# Substitutions in a minibinder against the Meiothermus cytochrome b6-f complex iron-sulfur subunit

The target is the iron-sulfur subunit of the cytochrome b6-f complex from Meiothermus.

Target sequence: MNRRDAHKALLAGAIGLAVGAPARAQPRPVRVVELDRLAQVGAEAGFSFAGERAFLLRVAPPEAPSPRVQRLGGVYLVAYSRTCPHAGCTVPLPDQRGLIECGCHGSRFRPDGSLLQGPAPTDLRAIRLELCDGVVWAVAWLEG

Starting binder sequence: GPFNYDKDFDFSQLTSPRSHGYLLWYISEETARRLMNNPRFRRLLRENPEFRELFRERFPGVQ

All structures and binding effects described here, however plausible, are computed predictions rather than measurements.

## The target's V59–E63 segment and its surroundings

The first design introduces Y26F into helix 1 of the binder, and predicted affinity rises. The tyrosine lies against target V59, A60 and P62 and hydrogen-bonds to the backbone of target D112. Phenylalanine gives up that bond and settles against target V59, P111 and D112, which suggests that this largely nonpolar site accommodates the hydroxyl poorly. Y26F is carried forward.

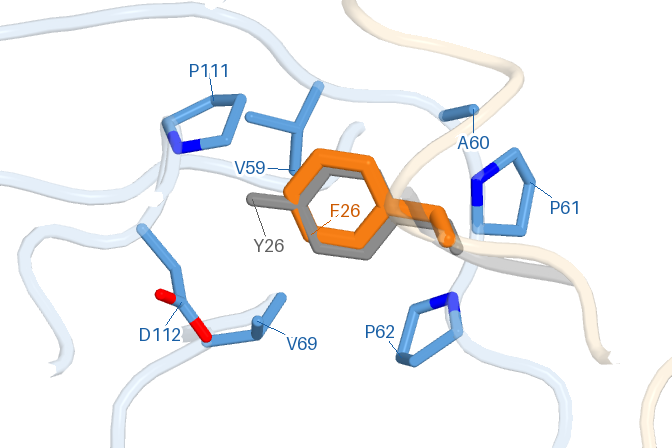
Binder Y26F near target V59, P111 and D112, with the old side chain in gray, the new one in orange and target residues in blue. Each close-up shows one of several predicted models, with close polar atoms joined by dashes; only those that persist from model to model count as bonds in the text.

I27W+S28K+T31R is predicted to weaken binding greatly and is discarded. Binder S28, in a loop, and T31, in helix 2, both hydrogen-bond to target E63 beforehand, while I27 only grazes it. The substituted binder cannot be placed reliably, so its contacts are unknown. The larger side chains may crowd E63 despite the added positive charge, but their effects cannot be separated.

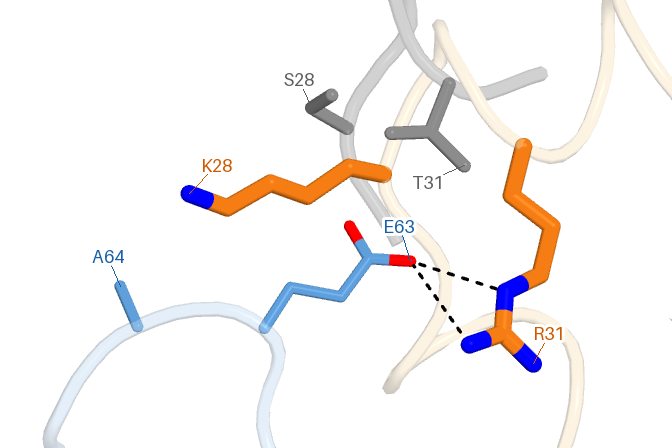
Binder S28K+T31R beside target E63 and A64.

With F3A+Q13M+I27V, the modelled interaction gets weaker. Alanine loses the contact that the binder's F3 ring makes with target P61, whereas binder positions 13 and 27 are marginal to begin with. Hydrogen bonds also disappear between binder Y5 and the target P61 backbone, and between the binder S28 backbone and target E63. A looser hold on this target loop is a plausible cause, though no single substitution can be blamed.

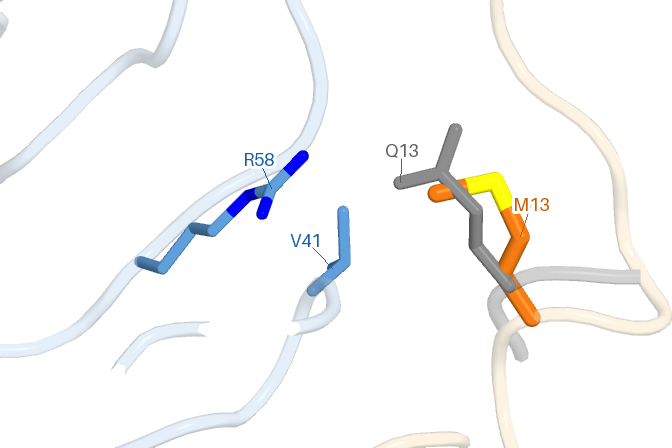
Binder Q13M near target V41 and R58.

F26A leaves predicted affinity about level with the best design so far. The ring's contacts with target V59, P111 and D112 give way to a contact with target A60 and a main-chain hydrogen bond to target E63. These may compensate for the missing ring, and the earlier gain may owe more to removing tyrosine than to adding phenylalanine. The binder keeps F26.

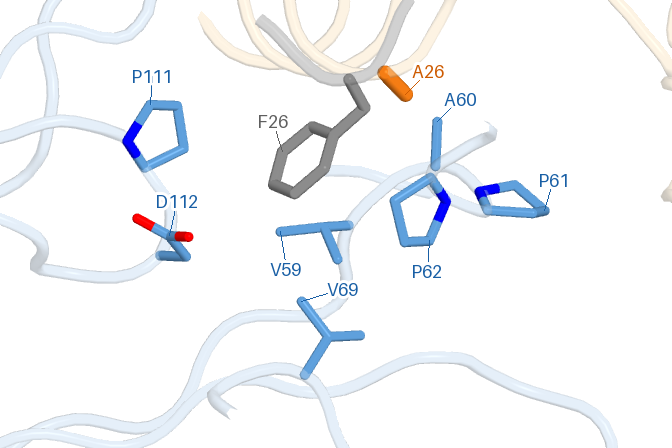
Binder F26A among target V59, A60, P111 and D112.

The combination F26R+S28I+E50Q is predicted to be harmless, without a gain that would carry it forward. Binder R26 rests against target A60 and P62 and forms a salt bridge with target D112. Binder I28 lacks serine's side-chain hydrogen bond to target E63 but preserves the backbone one, and Q50 loses a faint contact with target Q96. The serine hydroxyl appears dispensable here, although gains and losses could be cancelling.

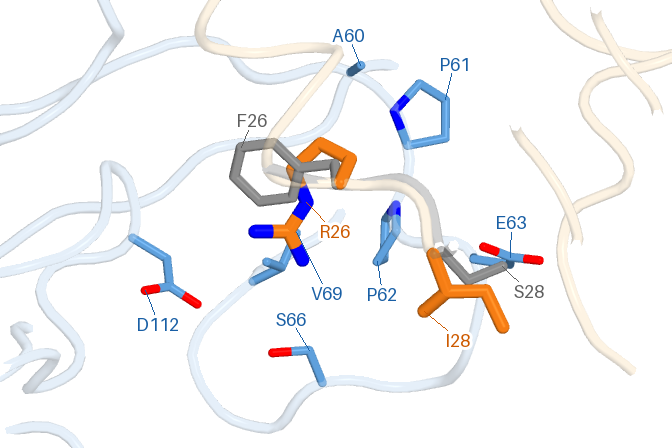
Binder F26R+S28I with target A60, P62, E63 and D112.

## The target's L57–P111 surface and the rim at E63

Predicted affinity falls with Y22E+I27H+E50Q. Binder Y22, in helix 1, spans target G42, L57, P94, G98 and P111 and hydrogen-bonds to target E44, whereas glutamate retains only L57 and P111. Binder H27 stays peripheral, and Q50 gains a hydrogen bond to target Q96. The likeliest cost is replacing a broad aromatic ring with a negative charge on a mostly nonpolar surface, but this design does not isolate it.

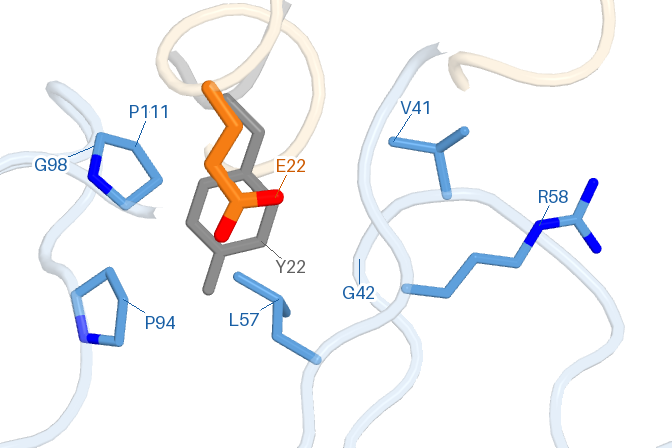
Binder Y22E against target G42, L57, P94, G98 and P111.

S28Y is computed to be unfavorable. The tyrosine leans against target E63 but makes neither the side-chain nor the backbone hydrogen bond of binder S28. Since the tolerated design containing I28 preserves the backbone bond, that bond may be the more important one, and a bulky ring may push the loop out of position to form it.

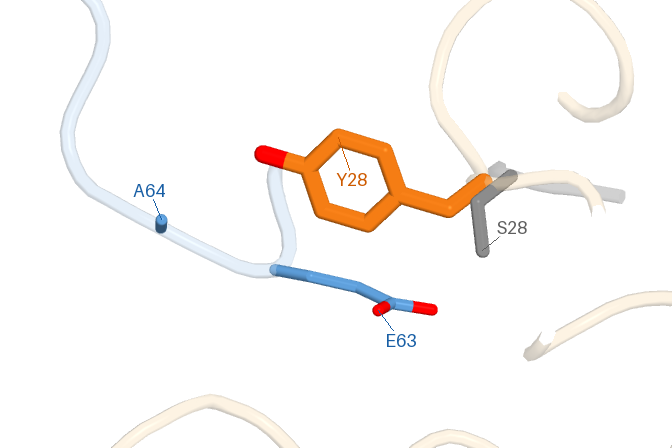
Binder S28Y next to target E63 and A64.

F26L makes little difference to the modelled interaction and is not adopted. Leucine reaches the same target residues as phenylalanine, namely V59, P111 and D112, although binder W25 loses its contact with target R110. As with alanine, the result suggests that this site does not require an aromatic ring.

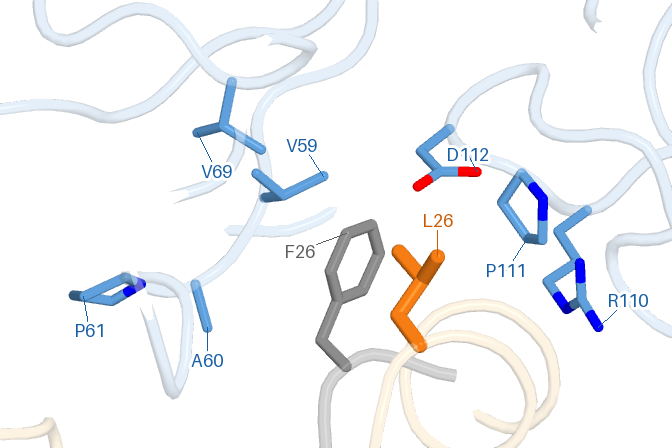
Binder F26L surrounded by target V59, R110, P111 and D112.

P2T, near the binder's N terminus, is predicted to be neutral. Proline and threonine each only brush target E63, so there is little to gain or lose. The best design so far still carries Y26F alone.

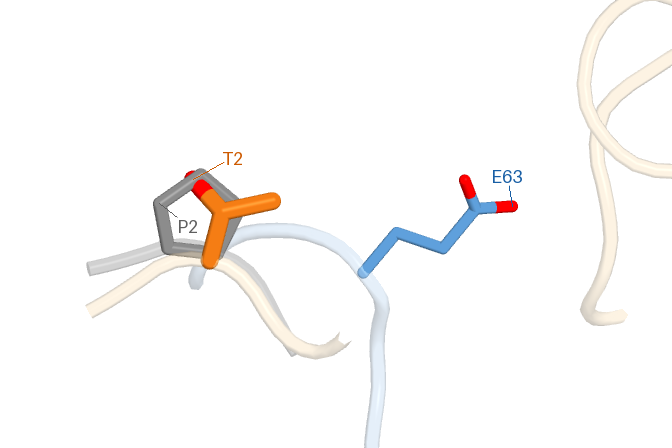
Binder P2T near target E63.

## The Q40–V41 and P94–G98 loops and the surface between them

N4D+P17S+S19A is predicted to strengthen binding, and all three substitutions are carried forward. Binder position 4 has no stable target contact before or after. In helix 1, S17 touches target Q96 more lightly than proline does, and A19 loses serine's faint contacts with target V41 and G42. Elsewhere, binder R18 trades packing against target E44 for D95, and binder F26 trades target P111 for V41. These contacts do not readily explain the gain, which may be indirect.

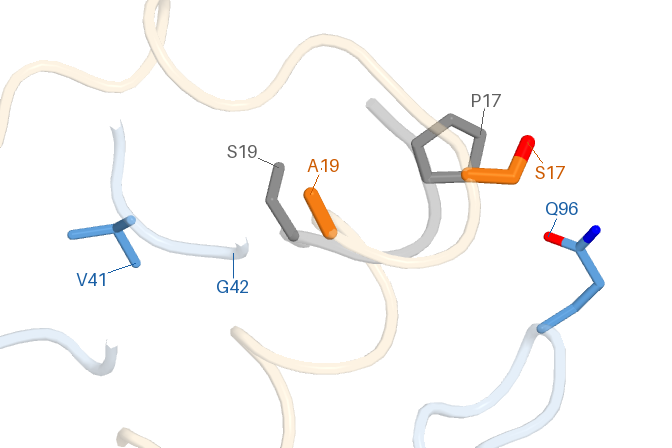
Binder P17S+S19A with target V41, G42 and Q96.

The modelled interaction gets weaker with T15P, in the binder loop leading into helix 1. Proline sits more closely against target Q40 than threonine does, but binder Q13 loses both its Q40 contact and its hydrogen bond to the target V41 backbone. Binder R18 also stops packing against target P94. Proline's restricted backbone may reshape the loop at a cost that new contacts from binder L14 and F26 do not repay.

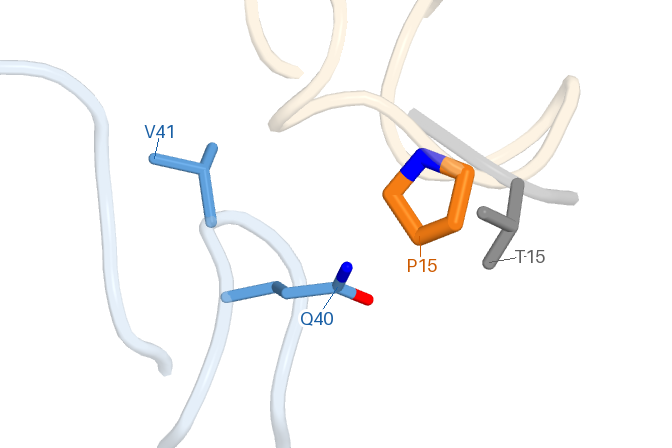
Binder T15P beside target Q40 and V41.

S17P, which restores the starting residue, is predicted to be harmful. Proline regains a fuller contact with target Q96, yet binder Q13 and R18 lose the same contacts as with T15P. This reversion suggests that serine contributes to the gain from N4D+P17S+S19A, perhaps by letting the preceding loop lie against target Q40 and V41.

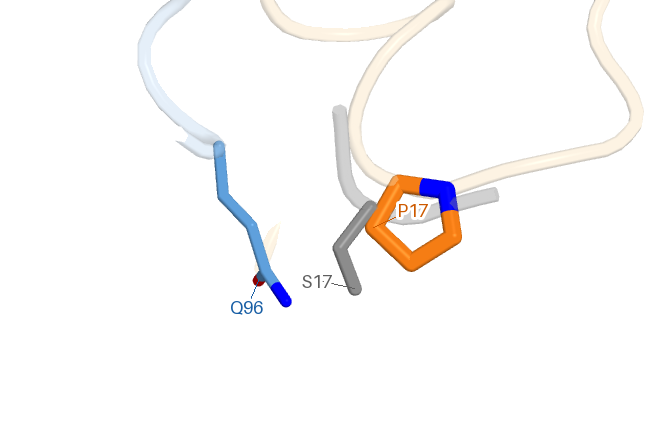
Binder S17P next to target Q96.

When F26R is introduced alone, predicted affinity falls. Arginine again forms a salt bridge with target D112, but of phenylalanine's contacts with target V41, V59 and A60, only V59 remains. Binder Q13 also slips from target Q40. The ion pair may not repay the cost of placing a charge among nonpolar residues. The earlier neutral result with R26 involves a different background and two accompanying substitutions, which could mask that cost.

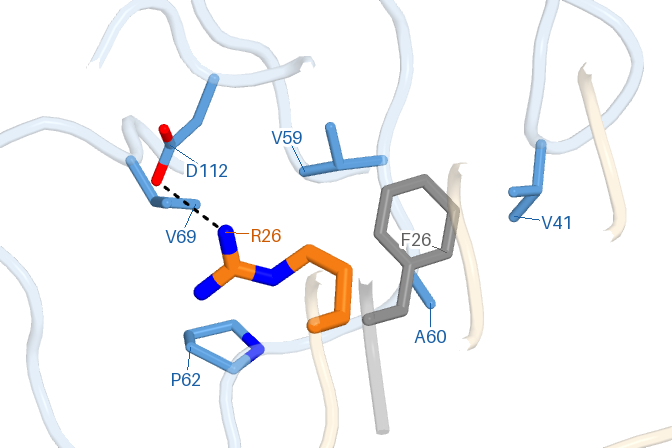
Binder F26R among target V41, V59, A60 and D112.

G21A, in helix 1, is predicted to strengthen binding greatly. Glycine only skims target Q96, R97 and G98, whereas the alanine methyl group rests on R97. Binder Y5, L14 and Y22 gain contacts with target P61, V41 and V59, respectively, while Y22 leaves target P94 and G98 and binder W25 leaves target L116. Alanine probably fills a small gap and, having a higher helix propensity than glycine, may also steady the helix. G21A joins the best design so far.

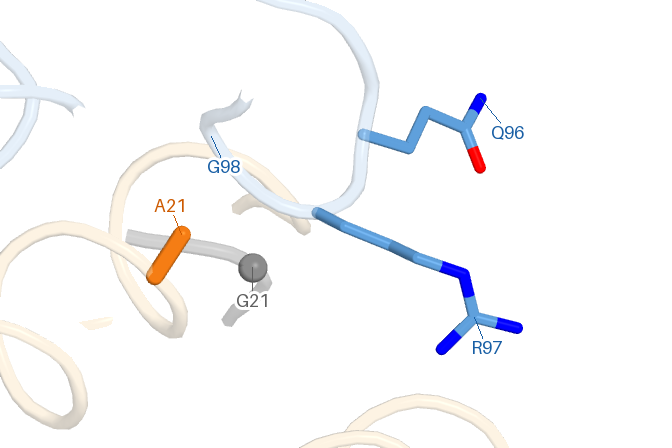
Binder G21A facing target Q96, R97 and G98.

In this new background, S17P leaves predicted affinity essentially unchanged. Serine and proline both lie against target Q96, and the other contacts persist, including those of binder Q13. The earlier penalty thus depends on context, and binder A21 may make the start of the helix less sensitive to proline. The binder retains S17.

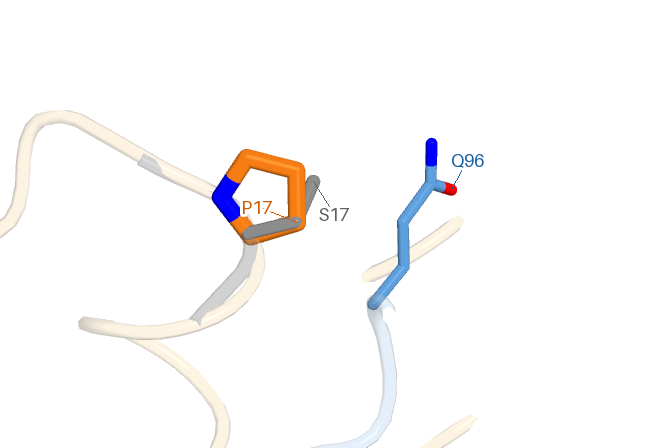
Binder S17P shown with target Q96.

## The V41–P61 patch and the polar edges at E63 and Q96

F9I, in the binder's N-terminal loop, is computed to be strongly unfavorable. Phenylalanine bridges target V41, A60 and P61, while isoleucine reaches only V41. Binder Y5 also loses its contacts with target A60 and P61, including the hydrogen bond to the P61 backbone. Hydrophobicity alone seems insufficient: the long, flat ring probably both covers this patch and helps position Y5.

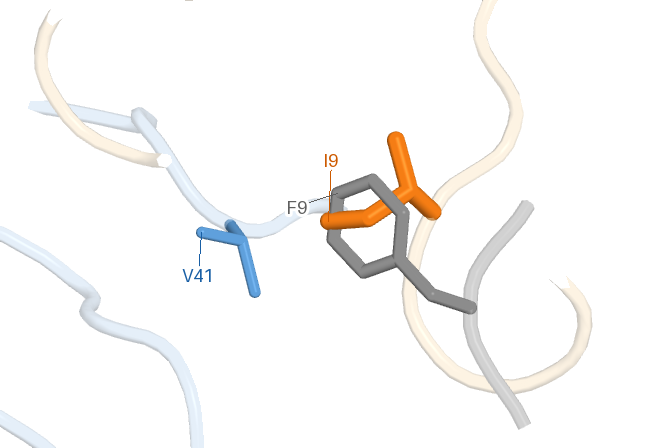
Binder F9I near target V41, with the old binder superimposed on the new pose.

R34H, in binder helix 2, is predicted to be harmless but brings no gain and is not kept. Arginine forms a salt bridge with target E63, whereas histidine has no lasting target contact. The bridge appears to add little, possibly because it is exposed to solvent and E63 already has partners in binder S28 and T31.

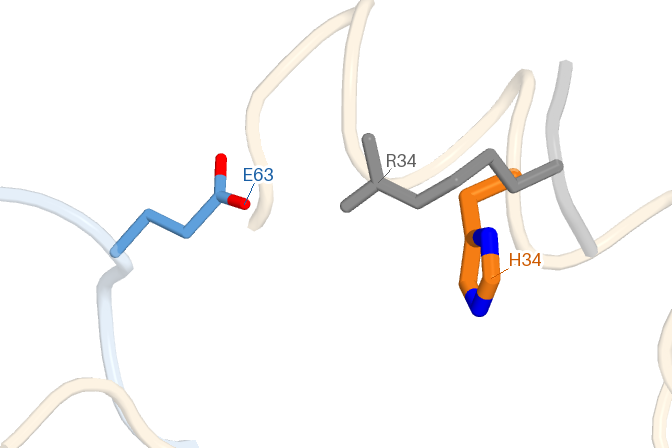
Binder R34H near target E63.

With S17E, predicted affinity falls sharply. Glutamate keeps only a glancing contact with target Q96. Binder Q13 loses its contact with target Q40 and its hydrogen bond to the V41 backbone, and binder F9 comes away from target A60. Because serine and proline are both accepted in this background, glutamate's length or charge is the probable cause, perhaps through repulsion from nearby target D95.

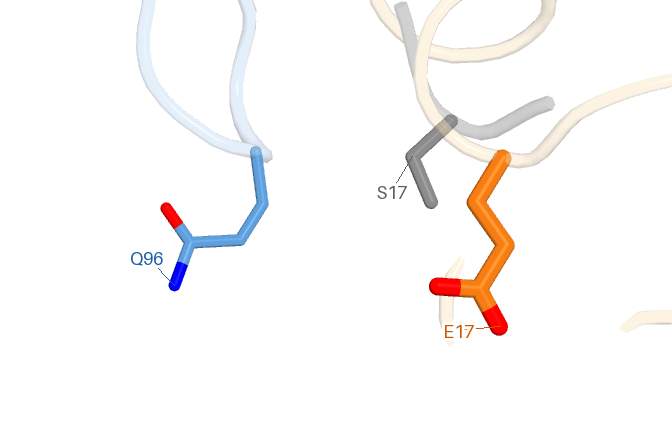
Binder S17E beside target Q96.

## The interface as a whole

The best design overall carries N4D+P17S+S19A+G21A+Y26F. Its predicted binding is much stronger than that of the starting binder, and its interface is modelled with confidence.

Final binder sequence: GPFDYDKDFDFSQLTSSRAHAYLLWFISEETARRLMNNPRFRRLLRENPEFRELFRERFPGVQ

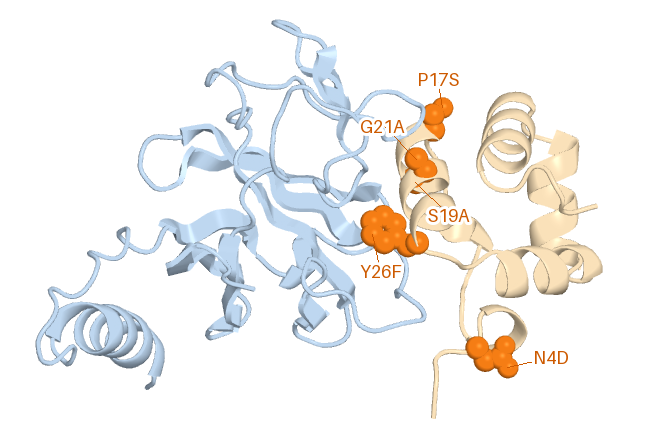
The final complex, with the target in pale blue, the binder in pale orange and side chains that differ from the start as orange spheres.

The predictions favor a binder whose helix 1 presents a largely nonpolar face to the target. Alanine is preferred to glycine at binder position 21, against target R97. Binder Y22 covers target L57, V59 and P111 and hydrogen-bonds to E44. Binder W25, which is never varied, lies across target L99, R110 and P111. At binder position 26, phenylalanine, leucine and alanine perform similarly where compared, while tyrosine, or arginine introduced alone, is less favorable than phenylalanine.

Beside the helix, the predictions favor phenylalanine at binder position 9, over target V41, A60 and P61, with binder F3 and Y5 also gathered around P61. Hydrogen bonds from binder Q13 to the target V41 backbone and from the binder S28 backbone to target E63 appear worth preserving, since each is lost in several designs with weaker predicted binding. The salt bridge from binder R34 appears optional, and serine is the most dependable residue tested at binder position 17.

The binder substitutions predicted to be best avoided are isoleucine at 9, proline at 15, glutamate at 17 and tyrosine at 28. Glutamate at 22 and bulky residues placed together at 27, 28 and 31 also look unfavorable, although that evidence comes only from combined substitutions.